# Redesigning a nanobody against a Pseudomonas DUF6985 protein

The target was a DUF6985 domain-containing protein from Pseudomonas.

Target sequence: MNIISDPDFGELCLSSDEIWKGQCEVLFFAEAFNVELVVQTLDDDPISPVQRAAFREFESNKELICQRVEQALFAFYTENIERYRECFSPEEVNVKAPKIETISGLQNLLVLNCVKMMFNFDGDERDIGFVFEASFDPELGIGVLVTNSFVSTVDVQDFLLG

Starting nanobody (both chains numbered sequentially): EVQLQASGGGLVQAGGSLRLSCAASGSLYNYIVMAWYRQSPGKERELVAKSGYVGTEYADSVKGRFTISNDAAKNTVDLQMNSLKPEDTAVYYCNAQTAESYVSGSDGDGVWGQGTQVTVSS

All structures and effects on binding were computational predictions, not measurements.

## Y29L/V103I

In the binder, Tyr29 of CDR1 lay against the target's Leu64 and Gln67 and made a backbone hydrogen bond to Arg68, while Val103 of CDR3 rested on Ala75 and Thr78. The Y29L/V103I variant was predicted to lose affinity. It had no reliable docked arrangement, and neither replacement could be blamed individually.

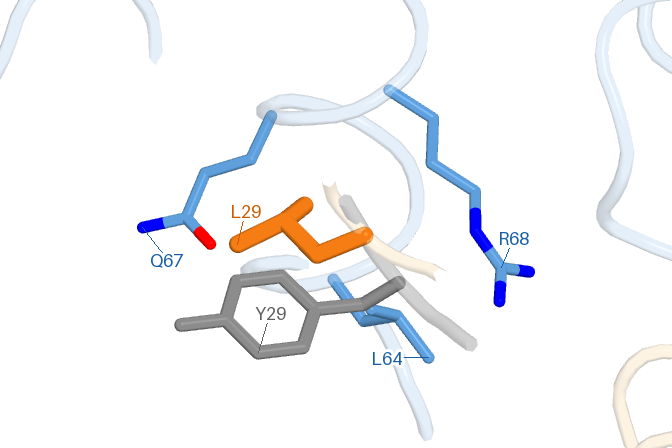
Y29L beside target Leu64, Gln67 and Arg68, with the old side chain gray, the new one orange and target residues blue. The close-ups each come from a single predicted structure, whose polar contacts are dashed; a bond that most other predictions lack is treated as absent in the text.

## Y31R

The binder's Tyr31, in CDR1, only grazed target Phe150. Y31R weakened predicted binding. The candidate could not be placed with confidence, and so faint an original contact did not explain the loss.

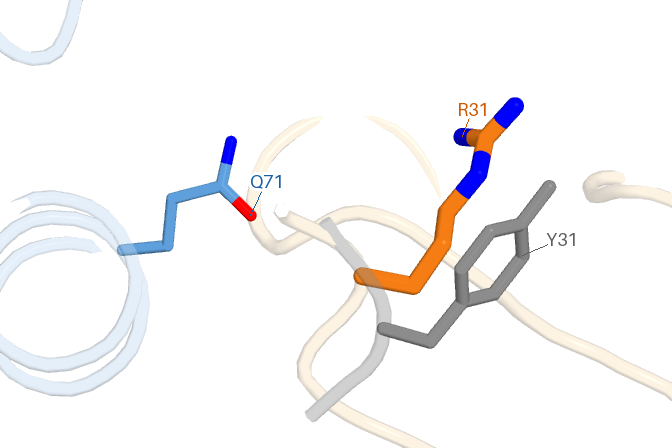
Y31R with target Gln71.

## Y31N

Here a small amide replaced the same tyrosine at the edge of target Phe150. Y31N seemed to hurt binding in the prediction. Placement was again uncertain. Since both long and short polar side chains fared poorly, the aromatic ring may have helped shape CDR1.

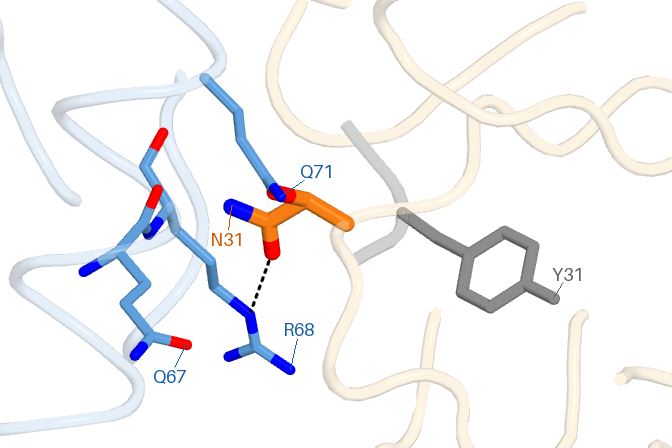
Y31N near target Gln67, Arg68 and Gln71.

## N30S

Asn30 in the binder's CDR1 hydrogen-bonded to target Gln71. Computationally, N30S neither helped nor hurt binding appreciably, and it was not kept. Serine hardly reached Gln71, but the binder's Ile32 now leaned on that residue, suggesting that the hydrogen bond was replaceable.

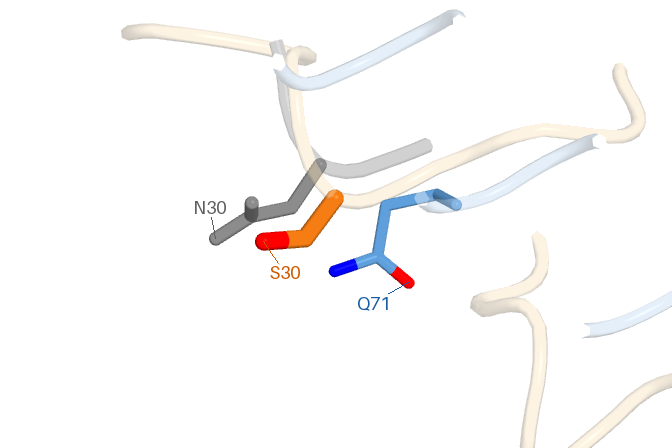
N30S beside target Gln71.

## Y29E

This candidate put an acid in place of the binder's Tyr29, which touched target Leu64, Gln67 and Arg68. The variant lost predicted affinity. No dependable pose emerged; a charged carboxylate was plausibly a poor substitute for a ring lying against leucine.

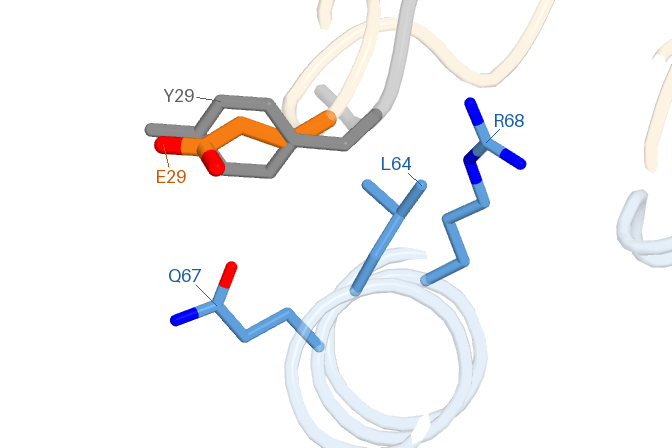
Y29E with target Leu64, Gln67 and Arg68.

## Y53N

The binder's Tyr53, in CDR2, nestled among target Ala72, Ala75, Phe76 and Val154, hydrogen-bonded to Glu79, and paired backbone to backbone with Val154. Y53N was predicted to weaken binding. The complex became uncertain, probably because a small polar side chain could not fill this hydrophobic pocket between helix and strand.

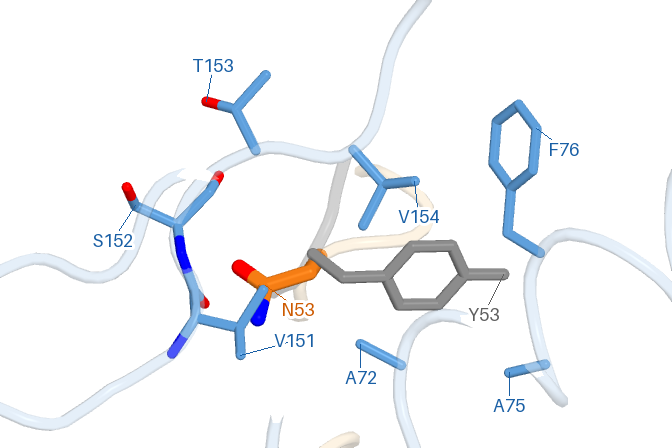
Y53N among target Ala72, Ala75, Phe76 and Val151 through Val154.

## Y53F

This replacement removed only the hydroxyl through which the binder's Tyr53 bonded to target Glu79. Y53F appeared to help modelled binding and gave the new working design. Phenylalanine preserved the pocket contacts and backbone pairing. Elsewhere, the binder's Ile32 settled on target Gln71 as Asn30 lost its bond there. The pocket evidently suited a plain ring, perhaps because the hydroxyl's bond did not repay the cost of shedding water.

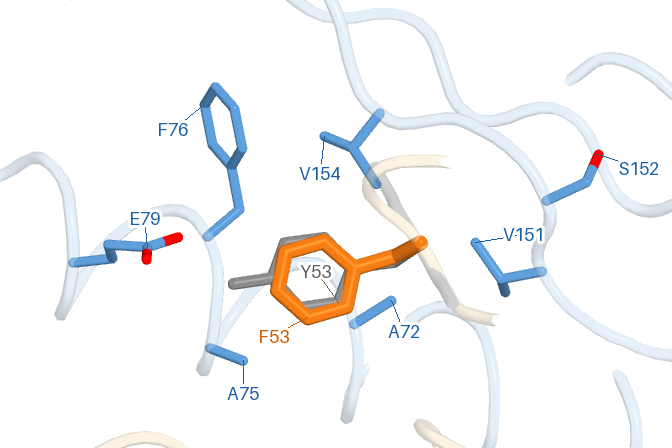
Y53F with target Ala72, Ala75, Phe76, Glu79 and Val154.

## V103P

The binder's Val103 sat against the target helix at Ala75 and Thr78. When evaluated, V103P hurt predicted binding severely. No trustworthy pose remained. Proline restricts the backbone and lacks an amide hydrogen, so it may have distorted CDR3.

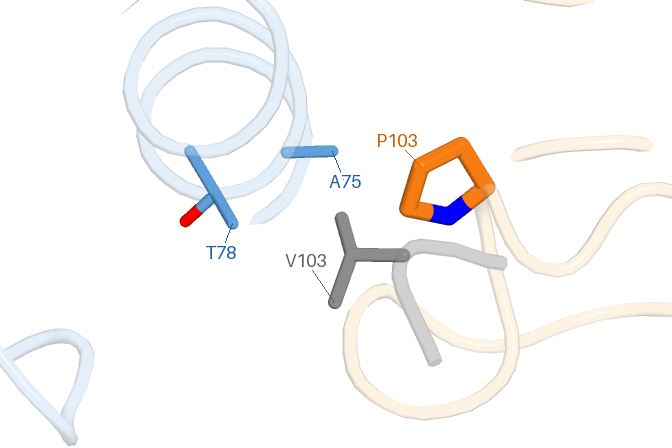
V103P beside target Ala75 and Thr78.

## L28K/V54K

In the working design, Leu28 of CDR1 brushed target Arg68 and Phe150, and Val54 of CDR2 just reached Glu79. The L28K/V54K variant gained predicted affinity, and both replacements were carried forward.

Lys54 lay along Glu79 and formed a salt bridge with it, while Lys28 found no stable partner. The binder's Phe53 added contact with target Val151, but its Tyr29 left Leu64 and Gln67, and its framework Ala72 left Phe150. Charge pairing was a plausible source of the gain, though neither lysine was tested alone.

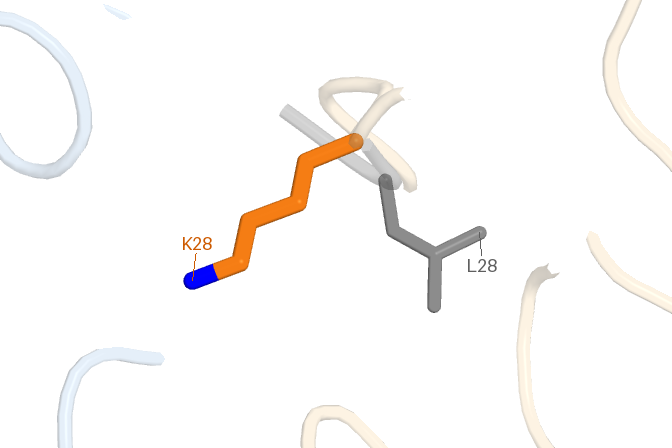
L28K, with the old binder superimposed on the new pose and no target residue close enough to draw.

## N30I/T98D

The binder's Asn30 now hydrogen-bonded to target Gln67 and lay against Gln71, whereas Thr98 in CDR3 had no consistent contact. N30I/T98D strengthened computed binding and became the working design.

Ile30 spread across Gln67, Arg68 and Gln71, Asp98 skimmed Gln71, and the binder's Ile32 reached target Ala72. Long polar side chains have carbon stems that a nonpolar group can cover, which may explain why isoleucine suited this helix. Its contribution could not be separated from that of Asp98.

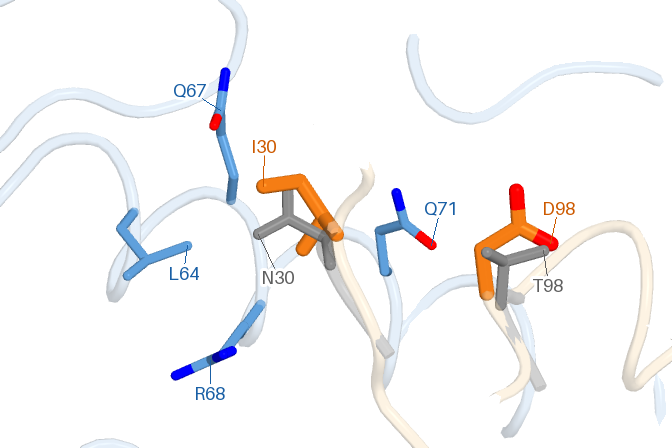
N30I/T98D with target Leu64, Gln67, Arg68 and Gln71.

## I30L/F53W

The binder's Ile30 covered target Gln67, Arg68 and Gln71, while Phe53 filled the pocket and paired with the Val154 backbone. I30L/F53W seemed to hurt predicted binding. Leu30 no longer touched Arg68. Trp53 reached Glu79 but lost the backbone pairing, possibly because its bulk displaced the loop. Either change could have been responsible.

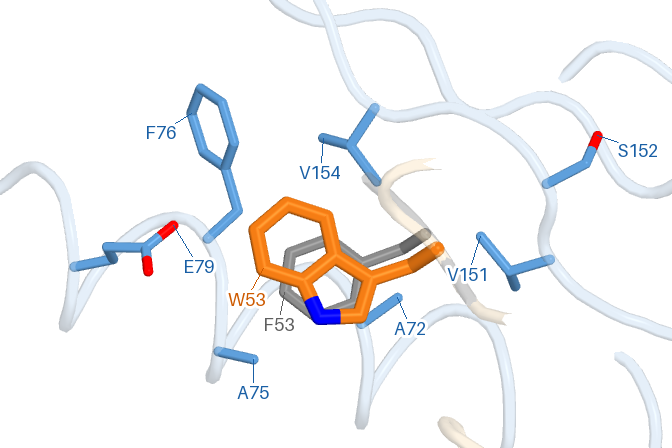
F53W among target Ala72, Ala75, Phe76, Glu79, Val151 and Val154.

## S51R

Ser51 in the binder's CDR2 made only glancing contact with target Phe150. S51R neither helped nor hurt computed binding noticeably, so serine stayed. Arginine lay against Phe150, and the binder's framework Asn70 gained a hydrogen bond to the backbone of target Asn148. Added contact did not guarantee a better prediction.

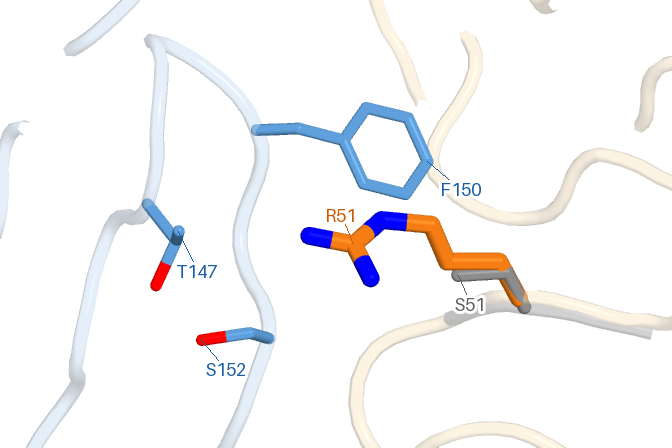
S51R near target Thr147, Phe150 and Ser152.

## F53Y/D98M

The binder's Phe53 occupied the hydrophobic pocket, and Asp98 lightly touched target Gln71. The F53Y/D98M variant lost a great deal of predicted affinity. Tyr53 regained its bond to Glu79 and Met98 still only skimmed Gln71, while the binder's Tyr102 lost contact with target Ala75. The direction agreed with the earlier preference for phenylalanine, but these modest changes did not explain the size of the drop.

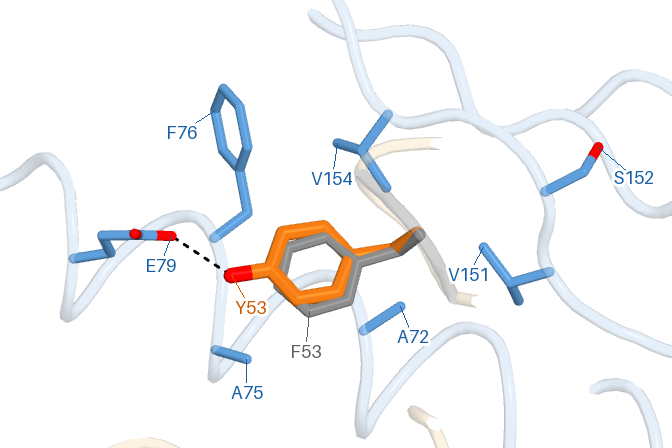
F53Y with target Ala72, Ala75, Phe76, Glu79, Val151 and Val154.

## I30L/F53Y

This candidate altered both Ile30, on the target helix around Arg68, and Phe53, in the pocket. I30L/F53Y weakened modelled binding. Leu30 again missed Arg68, and Tyr53 bonded to Glu79 but lost its backbone pairing with Val154. The binder's Tyr102 gave up both Ala75 and its own bond to Glu79. The tyrosines may have competed for that acid, although leucine could also have contributed.

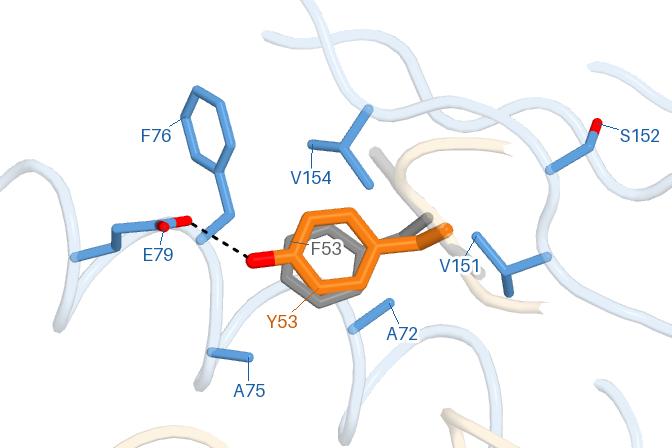
F53Y beside target Ala72, Ala75, Phe76, Glu79, Ser152 and Val154.

## S106D

Ser106 in the binder's CDR3 had no lasting contact with the target. S106D appeared to help predicted binding and was kept. Asp106 found no steady partner either, though the binder's Asn70 gained a hydrogen bond to the backbone of target Asn148. That bond had also appeared with the neutral S51R, so the contacts left this gain unexplained.

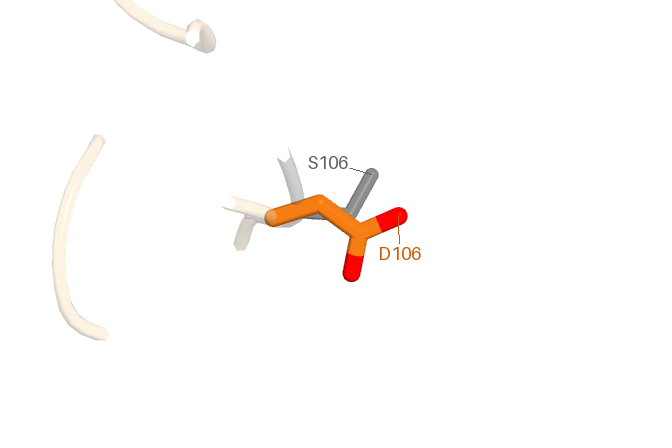
S106D, with no target residue close enough to draw.

## What the predictions favored

The best design carried L28K/N30I/Y53F/V54K/T98D/S106D. It was predicted to bind far better than the starting nanobody, with a confidently modelled interface.

Final sequence: EVQLQASGGGLVQAGGSLRLSCAASGSKYIYIVMAWYRQSPGKERELVAKSGFKGTEYADSVKGRFTISNDAAKNTVDLQMNSLKPEDTAVYYCNAQDAESYVSGDDGDGVWGQGTQVTVSS

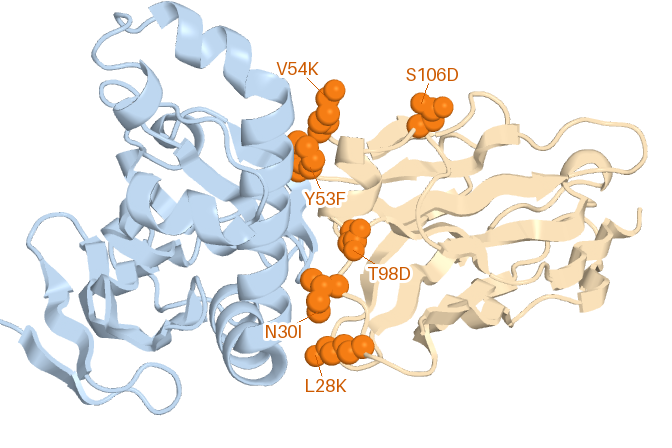
The final complex, with the target pale blue, the binder pale orange and side chains that differ from the start as orange spheres.

The predictions favored phenylalanine at binder position 53, in the pocket formed by target Ala72, Ala75, Phe76 and Val154. Beside it, target Glu79 took a salt bridge from Lys54 and a hydrogen bond from Tyr102, while the binder's Val103 covered Ala75 and Thr78.

Along the target helix from Leu64 to Ala72, the favored design offered nonpolar surface through Ile30 and Ile32. Its Tyr31 and framework Asn70 each hydrogen-bonded to target Arg68 and rested on Phe150. Asp106 helped for unclear reasons, and Lys28, Ile30, Lys54 and Asp98 were supported only as members of pairs.

The predictions argued against proline at binder position 103, asparagine or tyrosine at 53, arginine or asparagine at 31, and glutamate at 29, the last three tested only in the starting design. Leucine at 29 or 30, tryptophan at 53, methionine at 98 and isoleucine at 103 appeared only in unfavorable pairs, so they warranted more tentative caution.